Shaping a nanobody against a Thermotogae cofactor biosynthesis protein

An exposed strand edge needs hydrogen-bond partners, acidic side chains need water or polar company, and a hydrophobic patch is best covered. This site presents all three side by side. The target is a dinitrogenase iron-molybdenum cofactor biosynthesis domain-containing protein from Thermotogae, and the binder is a nanobody. Every structure and outcome here is computed, and none is measured.

Target sequence: MKIAIPVKEKSLDSFPDDRFARGRYFLIYDPDSEEQEFIDLSIEAAHGAGPVAVNFLAGKGVDTIIAFHLGQNALQAIEVAGIAFFEAREETARENIARVLSHRSKR

Starting nanobody: QVQLQESGGGLVQPGGSLRLSCAASGFTFDLEVMSWVRQAPGEGREWVSSIVVINGNKYYDDSVKGRFTIARDNVKNTLYLLMDSLKSDDTAVYYCTTLVYNPRLSRLFEVWGQGTQVTVSS

Computed backbone of the complex, before any changes:
Amino acid sequence: MKIAIPVKEKSLDSFPDDRFARGRYFLIYDPDSEEQEFIDLSIEAAHGAGPVAVNFLAGKGVDTIIAFHLGQNALQAIEVAGIAFFEAREETARENIARVLSHRSKR
Amino acid sequence: QVQLQESGGGLVQPGGSLRLSCAASGFTFDLEVMSWVRQAPGEGREWVSSIVVINGNKYYDDSVKGRFTIARDNVKNTLYLLMDSLKSDDTAVYYCTTLVYNPRLSRLFEVWGQGTQVTVSS
């Protein structure tokens, strides 16, 4: 299981970035190993960057995305890829991840 | 080094069709996604379509769905955009782009071609 979240800083204590694919970083987090990976972003396309980013994250083994917003084409891309989407809240990446993990454990 | 070269642009009448090509060379085997992006005069760059290299999944902007088809020839390392039912609003420079992941830098970045002009005259 791997969770991706756009973040403003290279830290679990960062807040999520409002921008999905045009933000500063992706945090990729593995809750089983507690491994953290940060991907620097340099994507210039004004629109449509979302599906591009989703497909990259799918290739990294991401199965869960936490973000404030995804465009319709990004939502279609995550559906095709079998990625779960959870809406971010105004709290740290750590807190967002913990909340999403508690939802998945109820299943 | 990845290099992209577009071709196939030109002048067409409304309702017409055109096929754009993009030849990819260099580090093409590390490509994640290939895309078409367009820029009309005085406008910002606007994403048109993408194809995922490994699985062939295709994505389109709402303004071109049903009219444009993206395709990739894995043998020739060539990306295509088949444009049907062209409108004056489709007039733009069309760029081929690709998304490259550099694992040494943990960086995801884009490579751009030089562009090819498409003009739909009314």
């Amino acid at each position: 299981m791997k969770i991706a979240i756009p973040v403003k800083e290279k830290s679990l204590d960062s807040f999520p970035d409002d921008r999905f694919a045009r933000g500063r970083y992706f945090l990729i987090y593995d809750p089983d190993s507690e491994e953290q990976e940060f991907i620097d972003l340099s994507i210039e396309a004004a629109h449509g960057a979302g599906p591009v980013a989703v497909n990259f994250l799918a290739g990294k083994g991401v199965d869960t995305i936490i973000a404030f917003h995804l465009g319709q084409n990004a939502l279609q891309a995550i559906e095709v890829a079998g990625i779960a989407f959870f809406e971010a809240r105004e709290e740290t990446a750590r807190e967002n991840i913990a909340r999403v993990l508690s939802h998945r454990s109820k299943r | 080094q990845v290099q992209l070269q577009e071709s196939g642009g030109g002048l067409v009448q409304p309702g017409g069709s055109l096929r754009l090509s993009c030849a990819a060379s260099g580090f093409t085997f590390d490509l994640e996604v290939m895309s078409w992006v367009r820029q009309a005069p005085g406008e910002g760059r606007e994403w048109v379509s993408s194809i995922v290299v490994i699985n062939g999944n295709k994505y389109y902007d709402d303004s071109v769905k049903g009219r444009f088809t993206i395709a990739r020839d894995n043998v020739k390392n060539t990306l295509y955009l088949l444009m049907d039912s062209l409108k004056s609003d489709d007039t733009a420079v069309y760029y081929c782009t690709t998304l490259v992941y550099n694992p040494r830098l943990s960086r995801l970045f884009e490579v751009w071609g030089q562009g090819t002009q498409v003009t739909v005259s009314s």

Numbering is sequential along each chain, with no antibody scheme, and all substitutions are in the binder. At the start, its CDR3 loop pairs with the target strand through backbone hydrogen bonds, S106 with target D40 and L108 with target D40 and S42. Binder L99, Y101 and L108 cover target I39, L41, I43, V52 and F56. This design is the first running best, and each mutant is made from the running best of the moment.

Versus the running best, the S35V/Y59E/F109K variant is predicted to be about as good a binder. In CDR2, Y59 lies against target P51, N55 and A77 and hydrogen-bonds to that asparagine, whereas glutamate bonds to target N73. CDR1 position 35 stays marginal, and K109 in CDR3 settles against target S42. The pose shifts, binder E110 gains a backbone bond to target S42, and binder E32 leaves target F56. Gains and losses may cancel.

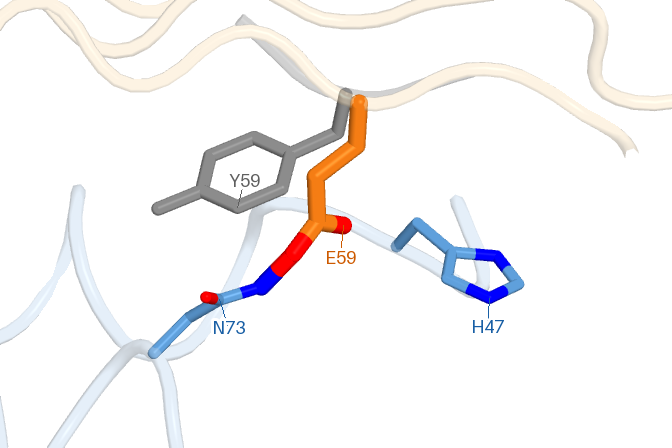
Y59E near target H47 and N73, with the old binder laid onto the new pose, the old side chain gray, the new one orange and target residues blue. Dashes in these pictures mark polar contacts in a single prediction; the text counts only contacts that most of the models share.

The takeaway for Y59G/L108F is that predicted binding deteriorates. No reliable pose emerges, so only the old contacts can guide us. Glycine removes the ring that covers target P51 and A77, while phenylalanine may be too bulky where leucine fits against target L41 and F56. Either could be responsible.

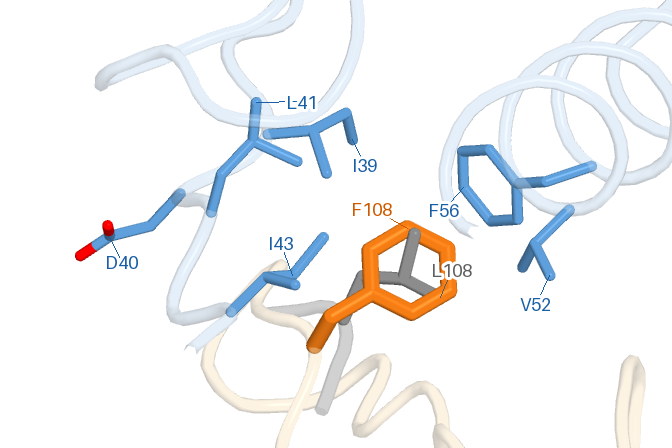
L108F amid target I39, L41, I43 and F56.

Predicted affinity for S35W/F109T stays about the same. Tryptophan packs against target V52, which serine only grazes, and position 109 still just brushes target S42. The added packing may be offset elsewhere, since binder E32 loses target F56 and binder Y59 loses its hold on target N55.

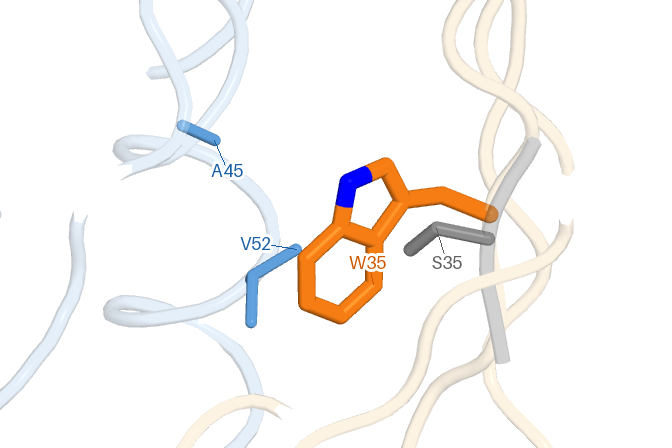
S35W beside target A45 and V52.

Variant R107Y/L108F/F109S is predicted to be affinity-lowering. In CDR3, tyrosine cannot keep the salt bridge from R107 to target D40, position 108 again grows a ring, and serine replaces a lightly engaged phenylalanine. The mutant's placement is uncertain, and these effects cannot be separated.

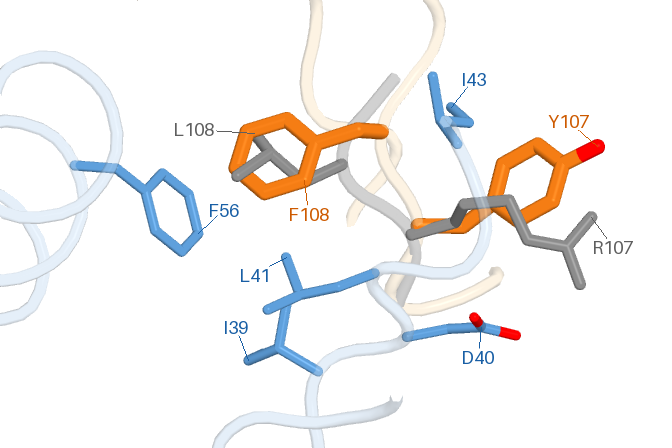
L108F and R107Y with target D40, L41 and F56.

If the binder undergoes L99F/E110H, its complex with the target is expected to form less readily. L99 in CDR3 normally rests on target I43 and V52, and E110 hydrogen-bonds to the backbone of target E44. There is no dependable new structure, but a ring could crowd the first site, and histidine may replace a carboxylate poorly at the second.

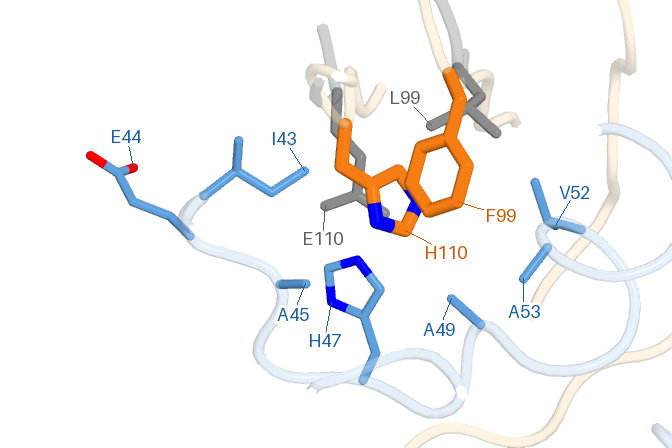
E110H and L99F near target I43, E44 and V52.

As modelled, Y59W/Y101R/F109H binds less tightly than the running best. Y101 in CDR3 covers target I39 and F56 and hydrogen-bonds to target E37. Arginine might suit that acid, but would bring charge onto a nonpolar surface. With no settled pose and two other rings exchanged, this explanation is tentative.

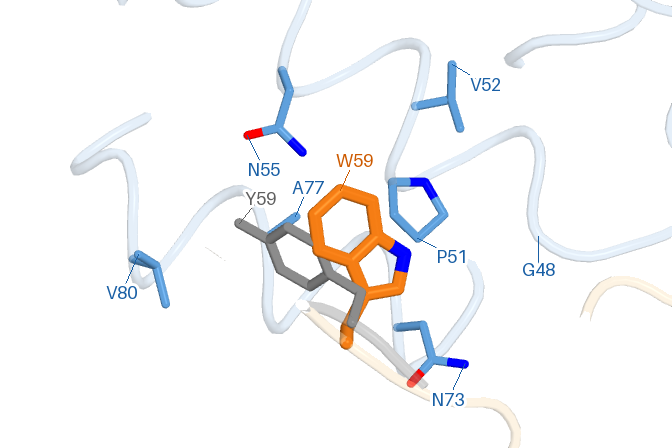
Y59W laid onto the earlier design's pose, near target P51, N55, N73 and A77.

Versus the running best, R107D/E110Y is predicted to be the weaker binder. Aspartate turns the salt-bridge partner of target D40 into a like charge, and tyrosine removes the carboxylate beside the backbone of target E44. Both are plausible costs, although the new contacts cannot be assigned.

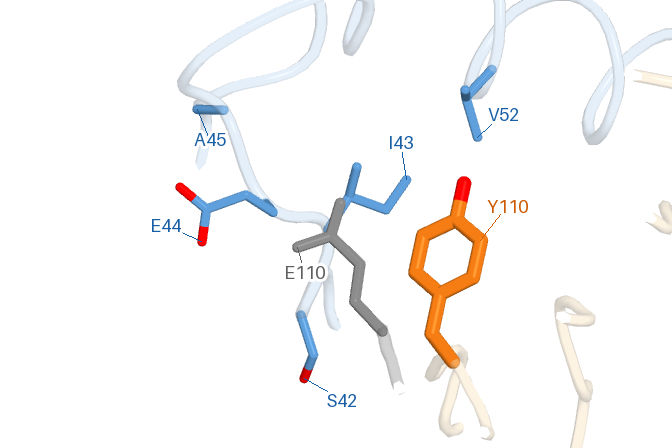
E110Y beside target S42, I43, E44 and A45.

For F109Y/E110D, the takeaway is that predicted binding improves. Y109 packs against target S42, which phenylalanine hardly reaches. D110 keeps the contact with target I43 and hydrogen-bonds to the backbone of target A45 as well as E44, suggesting that the shorter acid fits this loop better. Framework W112 also meets target A45, although binder Y59 loses its bond to target N55 and binder R107 its packing against target D40. The pair is carried forward as the running best.

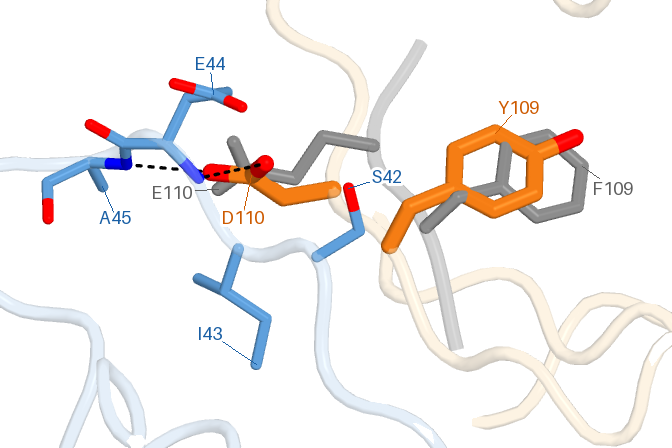
E110D and F109Y with target S42, I43, E44 and A45.

Predicted affinity for R107Y/L108R/Y109Q goes down sharply. The mutant gives up the salt bridge to target D40 and the ring against target S42, and finds no convincing pose. The largest cost may be placing a charge where leucine meets hydrophobic target L41 and F56.

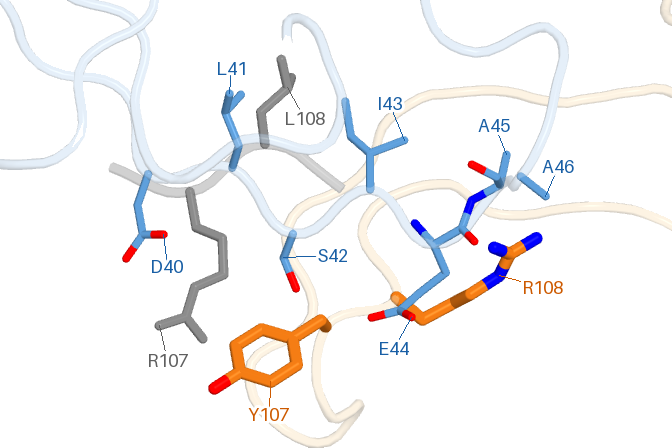
L108R and R107Y laid onto the earlier design's pose, along target D40, L41, S42 and I43.

Variant R107L/D110E is computed to be affinity-lowering. Leucine touches target D40 but cannot form arginine's salt bridge. Glutamate still contacts target I43, yet lacks aspartate's bonds to the backbone of target E44 and A45, and binder Y109 comes away from target S42. Nonpolar contact apparently does not make up for the missing polar bonds.

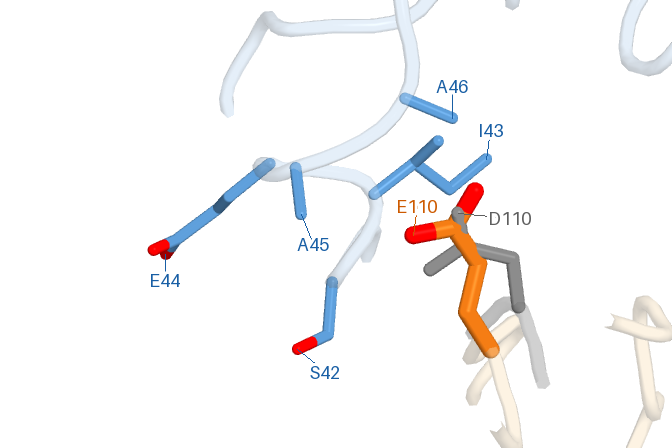
D110E beside target I43, E44 and A45.

With V52T/R107Y/D110Y, the complex is expected to form far less readily. Threonine adds a hydroxyl where binder V52, in CDR2, touches target N55, and tyrosines replace both charged CDR3 residues. No trustworthy pose remains, but losing aspartate's grip on target E44 and A45 is a likely contributor.

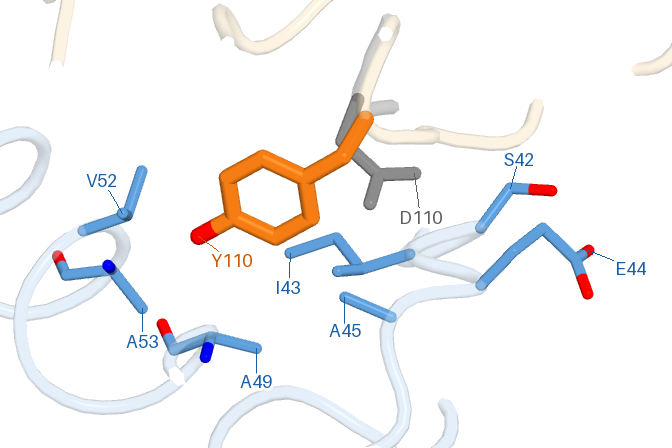
D110Y laid onto the earlier design's pose, near target I43, E44, A45 and V52.

The L108K/Y109D mutant is predicted to bind far less tightly than the running best. Its geometry is unresolved. Lysine would put a charge against target L41 and F56, while aspartate would replace the ring on target S42 with an acid, along an already acidic stretch of the target.

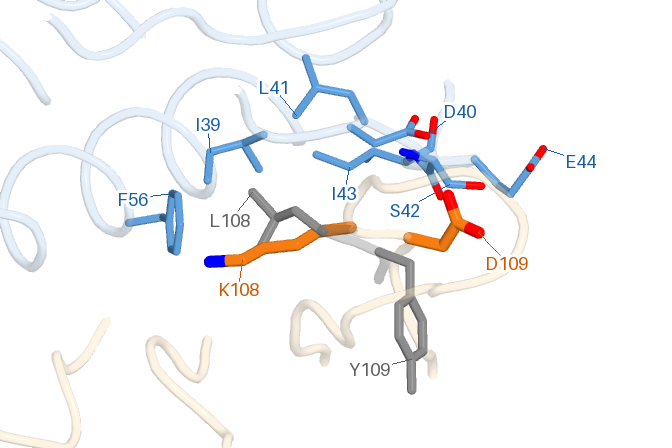
L108K and Y109D laid onto the earlier design's pose, with target D40, L41, S42 and F56.

Versus the running best, E32I/V52I/S106F is modelled as the weaker binder. Beforehand, E32 in CDR1 touches target F56, binder V52 touches target N55, and S106 pairs with target D40 through its backbone. All three become more hydrophobic, and no clear pose results. Phenylalanine may be a poor neighbor for target E37, but the contacts do not identify a cause.

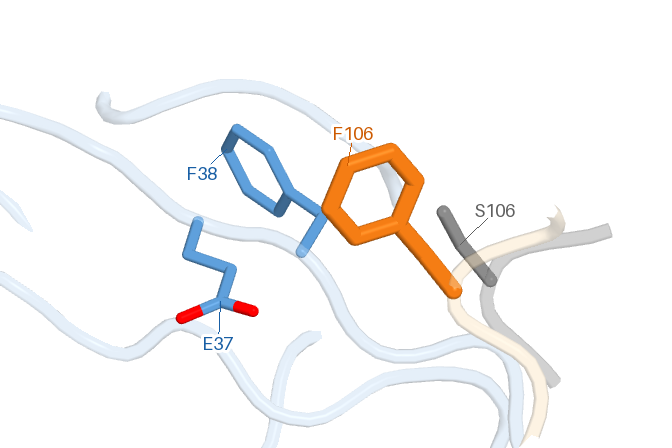
S106F beside target E37 and F38.

The takeaway for R107Y/L108Y is that predicted binding deteriorates greatly. The charge facing target D40 disappears, and a large ring with a polar tip replaces the leucine against target L41 and F56. The complex cannot be placed reliably, as with every earlier replacement of L108, which suggests a demanding fit there.

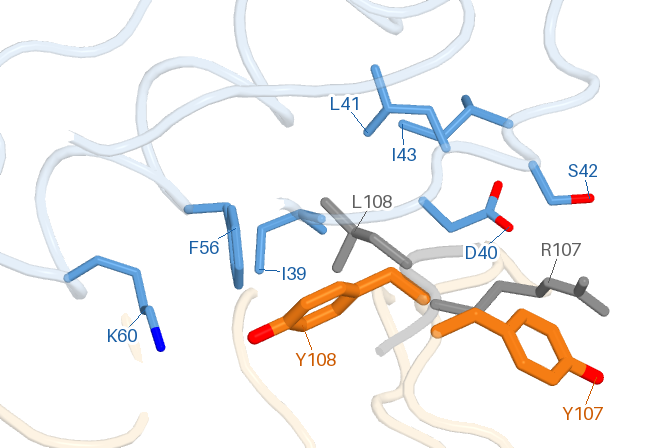
L108Y and R107Y laid onto the earlier design's pose, near target D40, L41, F56 and K60.

Predicted affinity for S35M/Y59W/R107Y is essentially unchanged. M35 reaches target A45 and V52, and W59 covers target P51, N73 and A77, whereas the running best's tyrosine lies on target N55, V80 and A81. Y107 packs against target D40 and S42 without a salt bridge, while framework R45 gains one to target E44. R107Y can thus be accommodated, at least in this company, which points suspicion at its partners in earlier mutants. The running best remains F109Y/E110D.

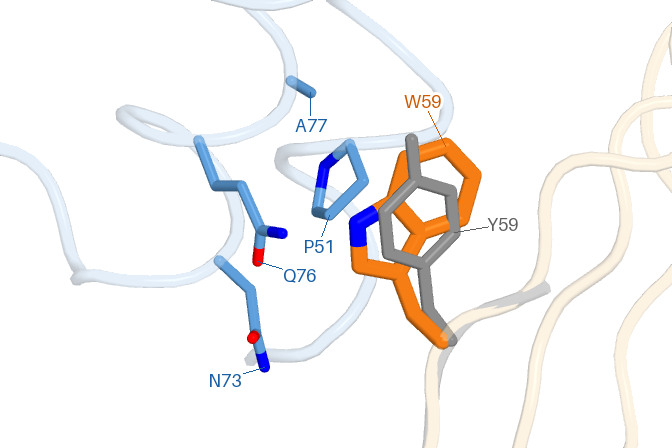
Y59W near target P51, N73, Q76 and A77, with the old binder laid onto the new pose.

Variant Y101V/S106M/D110E is predicted to be strongly affinity-lowering. Valine may fall short of target I39, which Y101 touches, and methionine offers no strong polar partner to target E37. Lengthening D110 again risks its bonds to target E44 and A45. Without a credible pose, these remain inferences.

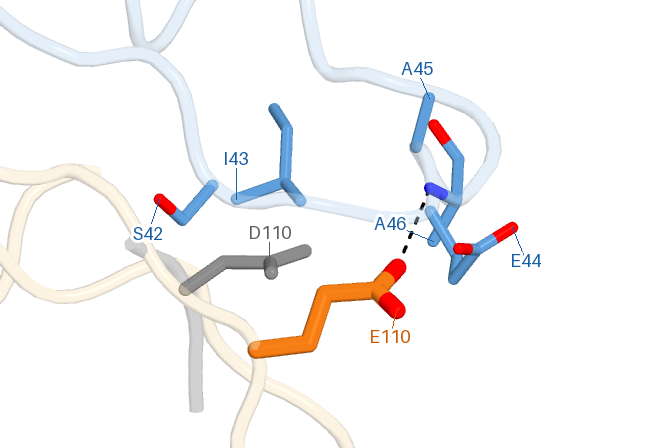
D110E with target S42, I43, E44 and A45.

If the binder undergoes L99K/L108H/Y109W, the complex is expected to form much less readily. The two leucines together cover target L41, I43, V52 and F56, so charged or polar replacements probably undermine the hydrophobic center of the interface. The new arrangement is uncertain, leaving tryptophan's effect beside target S42 unknown.

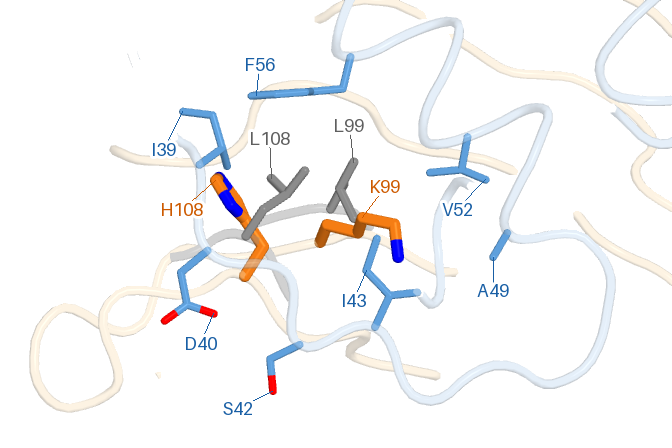
L108H and L99K laid onto the earlier design's pose, near target I43, V52 and F56.

The V33A/P103S/S106R mutant is predicted to bind far more tightly than the running best. R106 keeps the backbone bond to target D40 and adds packing and a salt bridge with target E37. The pose shifts, and CDR1 position 33 moves from target F56 to target V52. Binder N55 and Y59 both gain hydrogen bonds to target N55, while R107 trades its salt bridge with target D40 for packing. Position 103 in CDR3 makes no lasting contact before or after, though removing proline could relax the loop. The new charge pair is an appealing explanation, but no substitution is tested alone. All three are carried forward.

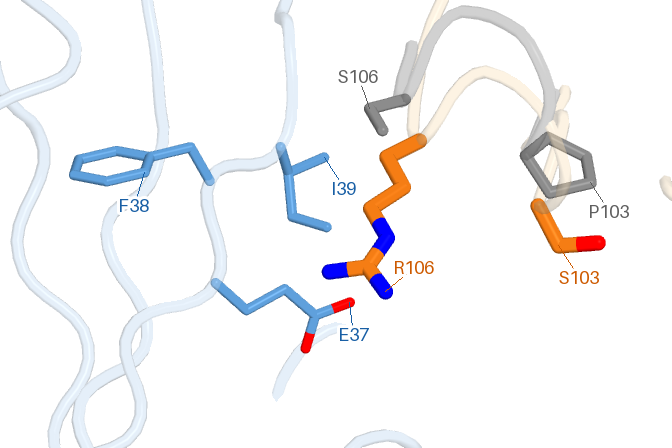
S106R and P103S with target E37, F38 and I39.

Versus the running best, E32Q/N57A/R106N is predicted to bind about equally well. Q32 keeps the contact with target F56, and A57 in CDR2 gives up only a glancing touch of target N55. N106 retains the backbone pairing, hydrogen-bonds to target E37 and packs against target I39, while binder Y101 gains a bond to target K60. In this setting, a neutral donor seems able to stand in for the salt bridge. The running best is kept.

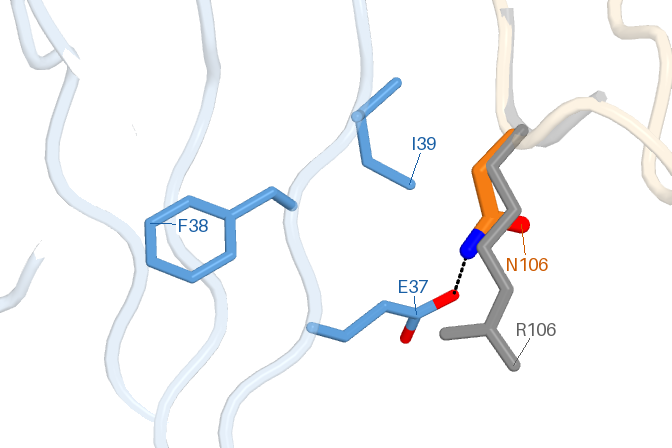
R106N beside target E37, F38 and I39.

The overall best design is V33A/P103S/S106R/F109Y/E110D, with a confidently modelled interface and far better predicted binding than the start.

Final nanobody: QVQLQESGGGLVQPGGSLRLSCAASGFTFDLEAMSWVRQAPGEGREWVSSIVVINGNKYYDDSVKGRFTIARDNVKNTLYLLMDSLKSDDTAVYYCTTLVYNSRLRRLYDVWGQGTQVTVSS

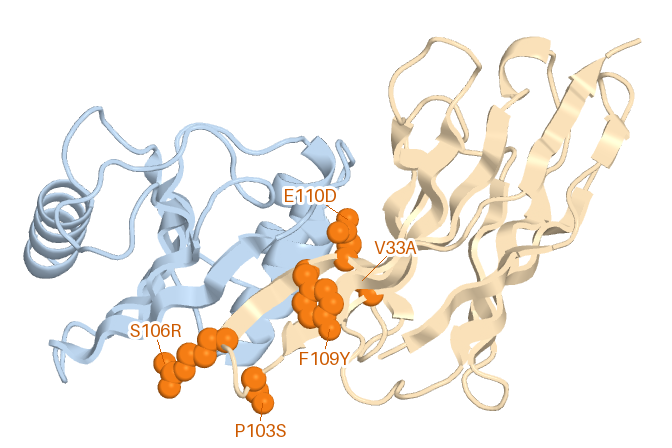
The whole final complex, with the target pale blue, the binder pale orange and side chains that differ from the start as orange spheres.

The predictions favor a CDR3 that pairs its backbone with target D40 and S42 while L99, Y101 and L108 cover the neighboring hydrophobic patch. Polar anchors flank this core. Binder position 106 suits a donor to target E37, either arginine or asparagine, and position 110 suits aspartate, which bonds to the backbone of target E44 and A45. Tyrosine at 109, alanine at 33 and serine at 103 accompany the gains, though their separate contributions are unknown. Binder positions 35, 59 and 109 accept varied side chains, and the salt bridge from 107 appears dispensable.

The predictions disfavor aromatic or charged replacements for binder L99 and L108, loss of the ring at 101, large hydrophobic residues at 106 and rings at 110. Each warning comes from combined substitutions, and the most often repeated is to keep leucine at 108.